User: The target is a bacterial DUF1398 domain-containing protein: MFTLDQINDIHKRLGKQASLPEYLKALNAIGVENYYSFIADGHSEYFGKHNQKIVSPPTHKIFTIADKSSRKSMLKHLSLHEQGKTDYFEMSQGLADSGIEKWAFDTNKMTISYYDKQGHALLVEGIE

The starting binder is a 124-residue nanobody: QVQLVESGGGLVQPGGSLRLSCAASGFTFNSYVMAWFRQAPGKEREGVSWLRVSIGFATYVDSVKDRFTISRHNANNTVYLQMNMLKPEDTAIYYCAAWDLLPSFTGGEIYPYWGQGTQVTVSS

Backbone model:
Amino acid sequence: MFTLDQINDIHKRLGKQASLPEYLKALNAIGVENYYSFIADGHSEYFGKHNQKIVSPPTHKIFTIADKSSRKSMLKHLSLHEQGKTDYFEMSQGLADSGIEKWAFDTNKMTISYYDKQGHALLVEGIE
Amino acid sequence: QVQLVESGGGLVQPGGSLRLSCAASGFTFNSYVMAWFRQAPGKEREGVSWLRVSIGFATYVDSVKDRFTISRHNANNTVYLQMNMLKPEDTAIYYCAAWDLLPSFTGGEIYPYWGQGTQVTVSS
């Protein structure tokens, strides 16, 4: 059984300096199998065995998630952040405008998935 | 521990072509962005092209769009920049850069690894 304190410790230790695979492996090692980060307010939901679920608190004000999604618009906003043209919150607003409700990490498969409000995955990336 | 080594620079006439290579070592880079930057004499270093390795998604600054192509061979950690229709204003030291995707998900700062650079000179 993992705790929110263990998750927060991993964020503190690894969130700046590690690779994404190292970060996901650390979460897997404490029993987190999946987690979702919600674009509207920045809260996350962490899932483990035996239906364990932990919810982290919101981290920012509410963004409206567009009802229609666009993979092209999503990729544009991810790219603008990669280029240093937007900060994290500007990117998050752009993802909301692109109809992205959440991104999901699978710590066993080592994938990132991006979902719209209807539960459709617009993109799945393998990161190992 | 991550090392980036550029090659393929040189002197070329306007309208010519060069292919730059960036050999990366130390990791498998599927969670990385690989990028090319350039710095002309007396100017600030500027981004040229970016590749999100996991999905092969490439972007370019407008001044090189349709002339330059960034790519990666699947079998190695080498990134290429194919430069066609070269112009004198493309003259610069070209740098390979790389960073992990993690900051995009955590709000952290992007901190690139840099190569040593390779000179490209376009002169008639």

Where does it sit on the target?

Advisor: It spans helices, strands and loops. Its CDR1 lies by target P21 and I127, CDR2 meets target L75, E82, Q83 and E125, and CDR3 reaches a hydrophobic patch around target L20, W103 and Y114. Numbering is sequential along each chain, with no antibody scheme. All structures and binding effects here are computed rather than measured, and may be mistaken.

User: In CDR2, W50L replaces a tryptophan resting against target Q83. Which is predicted to bind more tightly, this variant or the template, meaning the best design so far?

Advisor: The template, by a wide margin. The variant cannot be placed reliably on the target. Leucine may be too small to replace the broad indole ring.

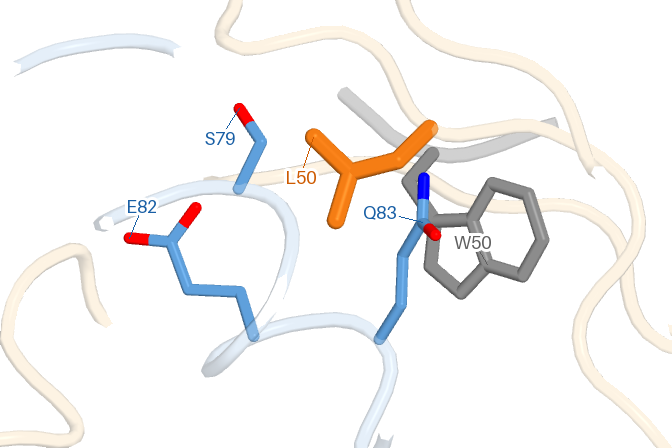
W50L is shown near target S79, E82 and Q83, with the old side chain gray, the new one orange and target residues blue. Dashes in these pictures mark polar contacts in a single prediction; a bond that most other predictions lack is treated as absent in the text.

User: S54 in CDR2 touches and hydrogen-bonds to target E125. Would S54Y be expected to raise or lower binding?

Advisor: Lower it, most likely. Tyrosine lies against target E125 and G126 but loses the hydrogen bond, and CDR1 trades a contact with target I127 for one with E128. Serine's short reach probably positions its hydroxyl better for the carboxylate.

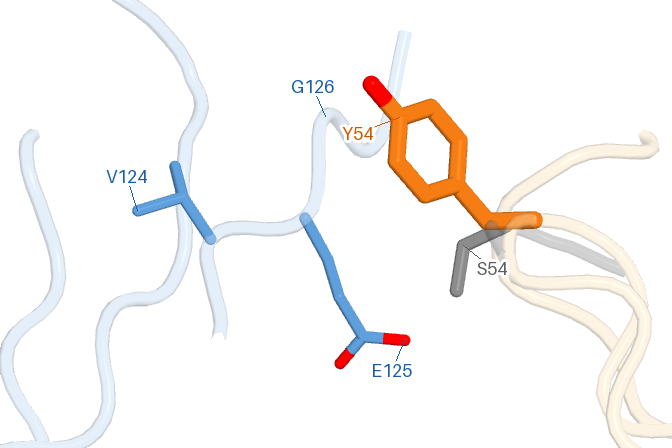
S54Y is shown with target V124, E125 and G126.

User: S31 in CDR1 touches target P21. Does S31I give better affinity?

Advisor: No, predicted affinity is much poorer. Isoleucine contacts target I127 instead, binder N30 loses its own contact there, and contacts shift in the other CDRs. The branched side chain may push the loops out of position.

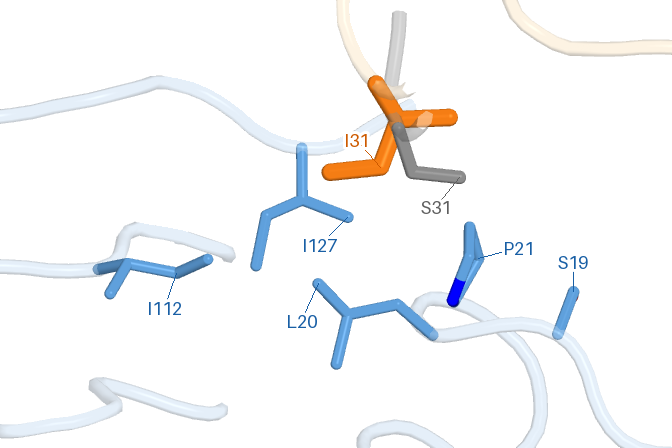
S31I is shown with target L20, P21 and I127.

User: What's the likely effect of S54R, which replaces the serine bonded to target E125?

Advisor: A large predicted loss in binding, with no dependable pose. Although its charge complements glutamate, arginine is probably too long for this spot.

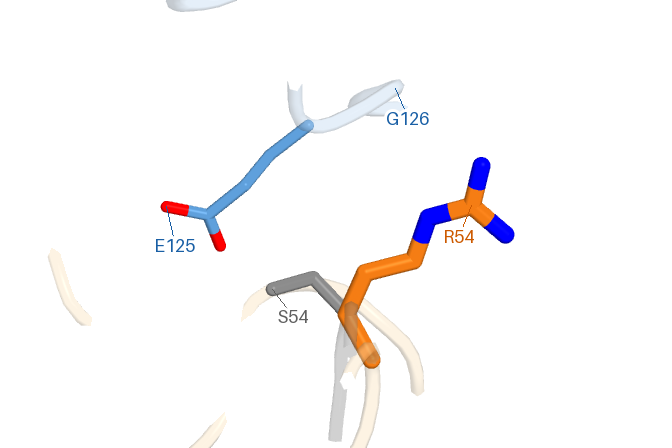
S54R is shown beside target E125 and G126.

User: L102 in CDR3 nestles among target G15, A18, S19, L20 and Y23. Does L102E cost us any binding?

Advisor: Yes, a great deal is predicted to be lost, and no convincing bound arrangement emerges. Burying a carboxylate in this largely nonpolar niche would likely strip away its water with little compensation.

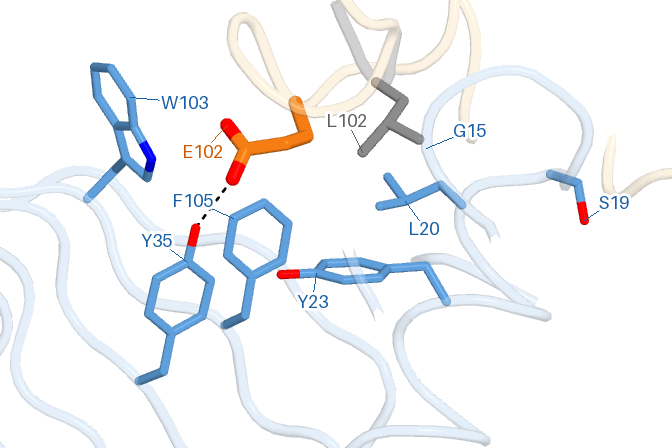
L102E is shown among target G15, S19, L20 and Y23.

User: G107 in CDR3 only grazes target Y88. Can the G107L variant out-bind the template?

Advisor: No, it is predicted to fall far short. Its placement is uncertain, so contacts cannot say why. A bulky hydrophobic group may disturb this part of the loop.

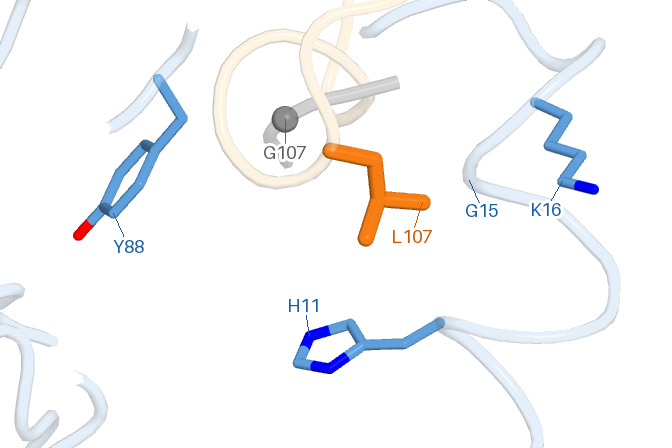
G107L is shown with target H11, G15, K16 and Y88.

User: G107I puts isoleucine in place of that same glycine by target Y88. Which binds more tightly, variant or template?

Advisor: The template, by far, in the predictions. This variant also lacks a trustworthy pose, suggesting that moving the branch point does not make a greasy side chain fit.

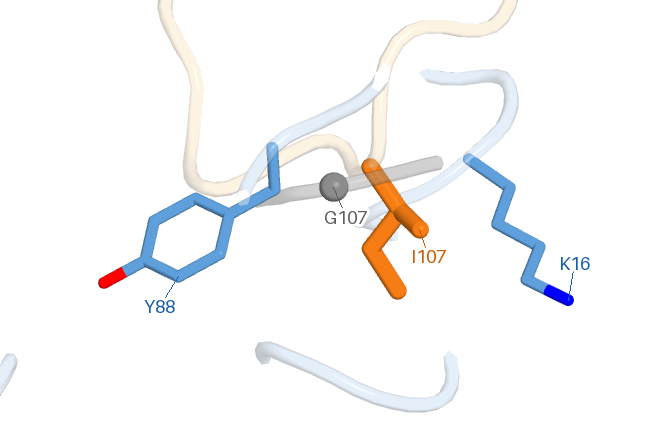
G107I is shown with target K16 and Y88.

User: F57 in CDR2 leans on target L75. Would F57L be expected to raise or lower binding?

Advisor: Raise it, most likely, so F57L joins the template. Leucine keeps the contact with target L75, though binder T59 loses its hydrogen bond to target S79 and binder S104 leaves target M91. The smaller side chain may fit the helix more comfortably, but the contacts alone do not explain the gain.

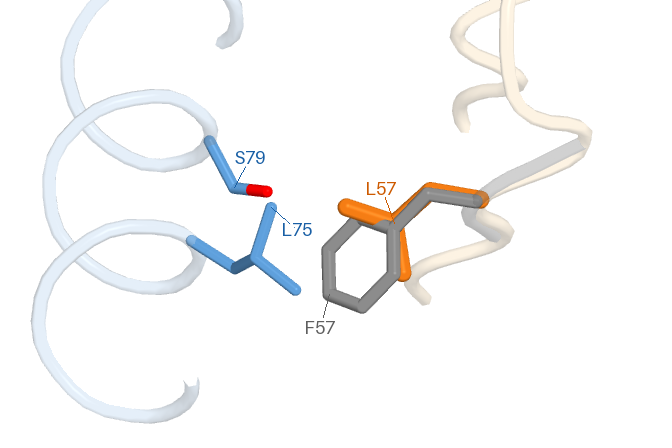
F57L is shown beside target L75 and S79.

User: W99 in CDR3 makes only glancing contact with target E82. Does W99N improve affinity?

Advisor: No, computed affinity is far poorer. Asparagine still skims target E82, but CDR1 loses contacts with target P21 and I127, and binder I55 moves from target L123 to L75. Binder Y111 gains a hydrogen bond to the target E82 backbone. The tryptophan may brace the binding loops from within.

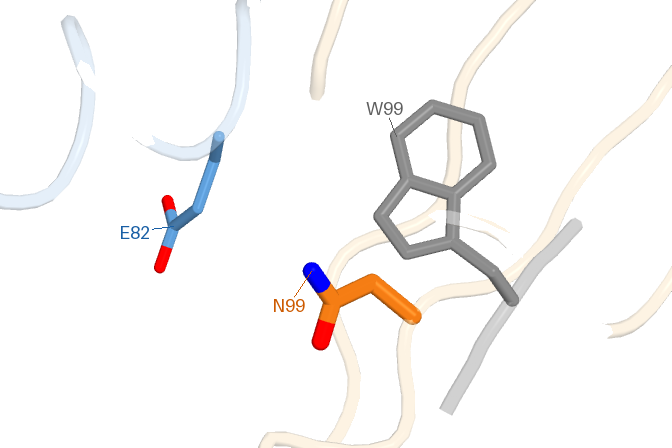
W99N is shown with target E82.

User: What's the likely effect of G107Y, at the glycine that brushes target Y88?

Advisor: A large loss in modelled binding. Tyrosine finds no lasting partner on the target, and binder N30 loses target I127. The ring may disturb the loop while offering nothing in return.

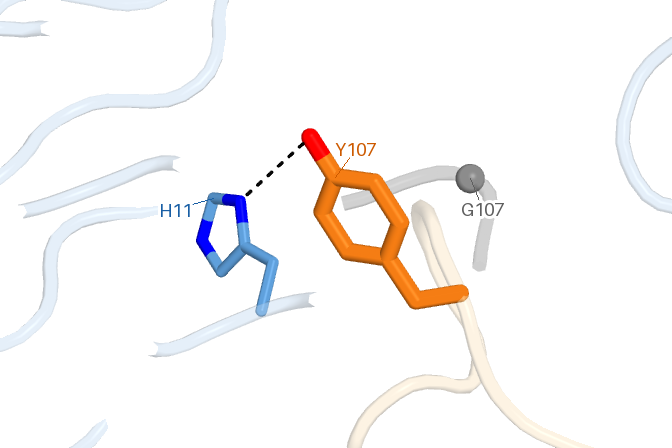
G107Y is shown near target H11, with the old binder laid onto the new pose.

User: Y111 in CDR3 has no consistent contact with the target. Does Y111K cost us anything?

Advisor: No, it gains predicted binding, and the template now carries Y111K alongside F57L. Lysine makes no stable contact either, so the cause is unclear. An effect on loop shape or long-range electrostatics is possible.

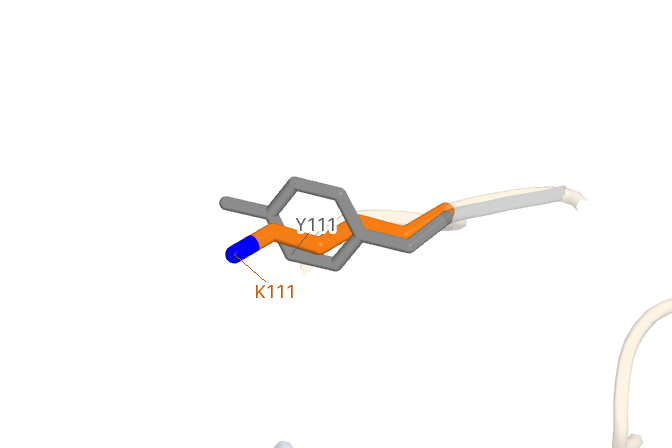
Y111K is shown with no target residue close enough to draw.

User: W50I replaces the CDR2 tryptophan lying against target Q83. Can this variant out-bind the template?

Advisor: No, its predicted binding falls far short. Isoleucine still touches target Q83, and binder F29 gains target P21, but binder T59 loses its hydrogen bond to target Q83 and binder D100 its packing against target L20. Together with W50L, this suggests that the large ring supports the surrounding interface.

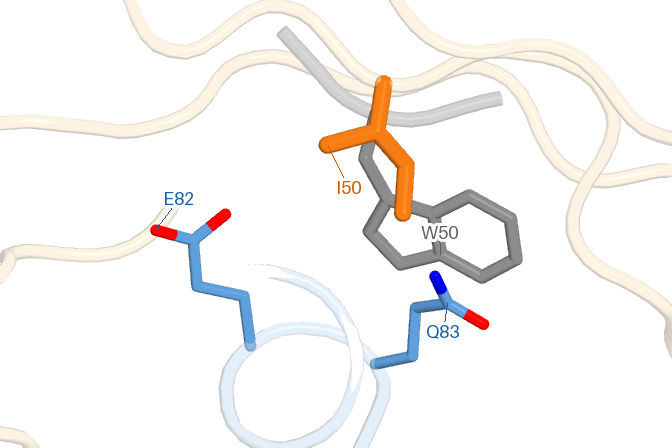
W50I is shown with target E82 and Q83.

User: R52 in CDR2 forms salt bridges with target E82 and E125 and a hydrogen bond to target Y114. Which binds more tightly, the R52N variant or the template?

Advisor: The template is expected to, by a long way. The variant has no reliable docked position. Short, neutral asparagine presumably cannot link the two glutamates as arginine does.

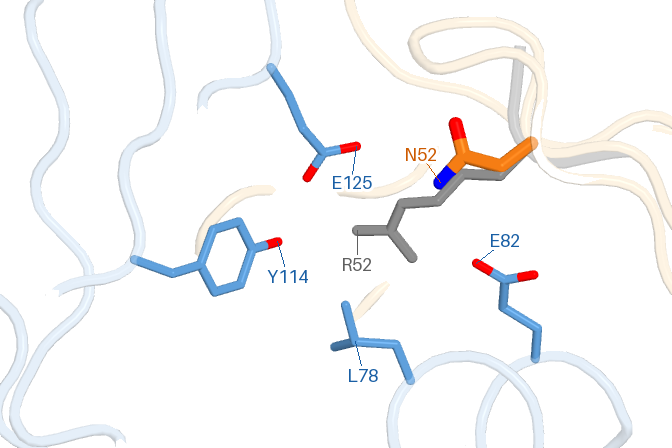
R52N is shown with target E82, Y114 and E125, with the variant laid onto the earlier design's pose.

User: G108 in CDR3 lightly brushes target K16. Would G108L raise or lower binding?

Advisor: Neither; predicted binding is about unchanged, and the template keeps glycine. Leucine has no persistent target contact, and CDR3 loses packing against target H11 and G15 and a hydrogen bond to target H81. The contacts do not reveal why those losses cost so little.

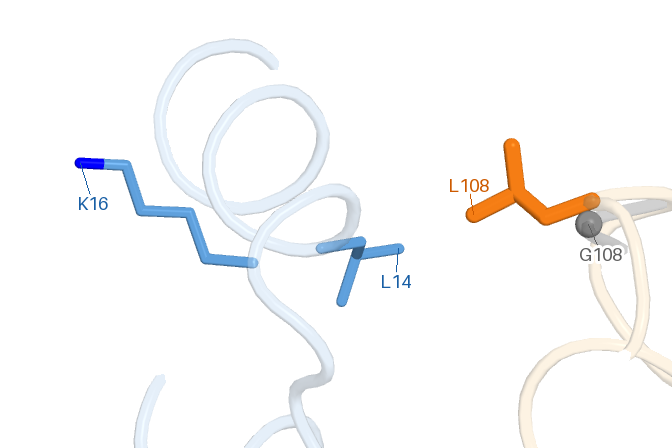
G108L is shown near target L14 and K16.

User: The binder's F105, in CDR3, sits against target L20, W103, I112, Y114 and the target's own F105. Does F105Y give better affinity?

Advisor: No, modelled affinity is about equal, so the mutation is not kept. Tyrosine adds a hydrogen bond to target Y114 and loses target L20, retaining the other contacts. The bond may merely offset the lost packing and the cost of burying a hydroxyl.

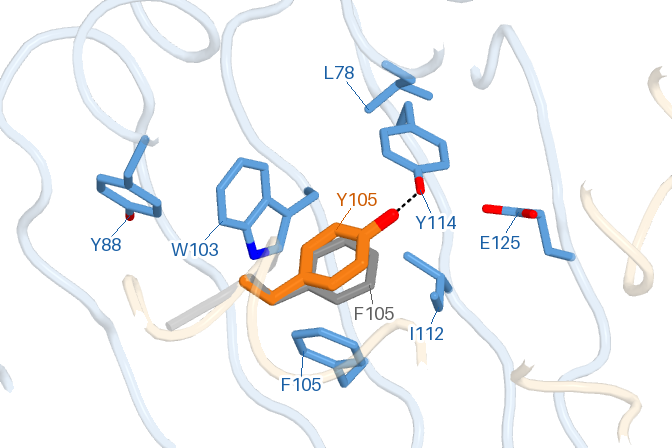
Binder F105Y is shown among target W103, F105, I112 and Y114.

User: In this template, G107 just reaches target K16 and Y88. What's the likely effect of G107Q?

Advisor: No real change in predicted binding, and glycine stays. Glutamine settles against target Y88 and F89. Its flexible, polar side chain may be easier to accommodate than leucine, isoleucine or tyrosine, although those variants come from earlier templates.

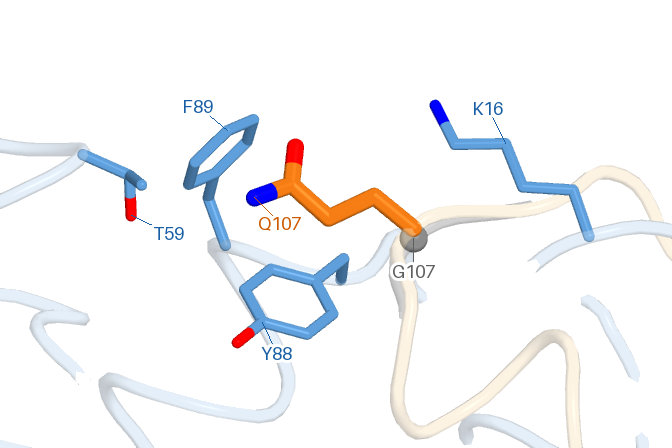
G107Q is shown with target K16, Y88 and F89.

User: Does F105I cost us binding, given the binder ring's contacts with target L20, W103, F105, I112 and Y114?

Advisor: No, binding is predicted to hold about level, and the template is unchanged. Isoleucine keeps target L20, W103 and F105 and loses I112 and Y114, while its backbone hydrogen-bonds to target Y88. Hydrophobic bulk seems to matter more here than aromaticity.

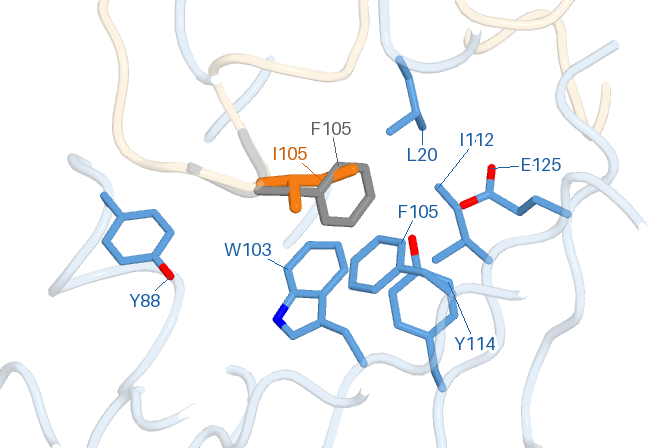
Binder F105I is shown with target L20, Y88, W103 and F105.

User: Which design is best overall?

Advisor: The one carrying F57L and Y111K, predicted to bind far better than the starting nanobody: QVQLVESGGGLVQPGGSLRLSCAASGFTFNSYVMAWFRQAPGKEREGVSWLRVSIGLATYVDSVKDRFTISRHNANNTVYLQMNMLKPEDTAIYYCAAWDLLPSFTGGEIKPYWGQGTQVTVSS

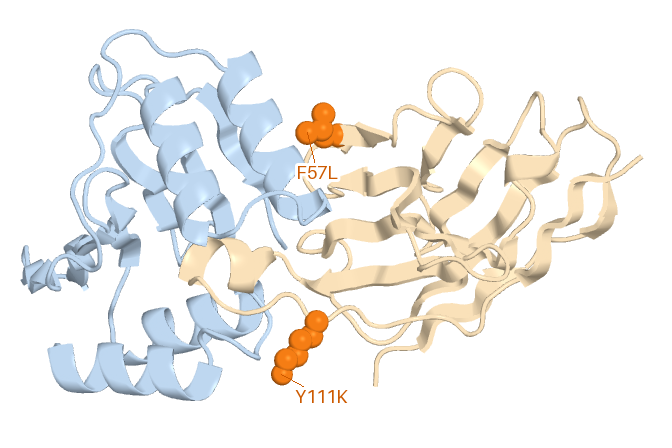
The final complex is shown with the target pale blue, the binder pale orange and the side chains of binder L57 and K111 as orange spheres.

User: What does this target want from a binder?

Advisor: The predictions favor a polar anchor in CDR2 and a hydrophobic one in CDR3. Binder R52 bridges target E82 and E125, with the small hydroxyl side chain of binder S54 also bonding to that second glutamate. Binder L102 fills the niche by target L20 and Y23, while binder position 105 accepts phenylalanine, tyrosine or isoleucine against target W103.

Around these anchors, the predictions favor keeping the binder's large W50 and W99 and its small S31. They prefer leucine to phenylalanine at binder position 57, against target L75, and lysine to tyrosine at binder position 111, despite its lack of steady contact.

On the binder, they argue against a negative charge at 102, a short neutral residue at 52, large side chains at 54, and bulky hydrophobic or aromatic ones at 107, where glycine or glutamine is tolerated.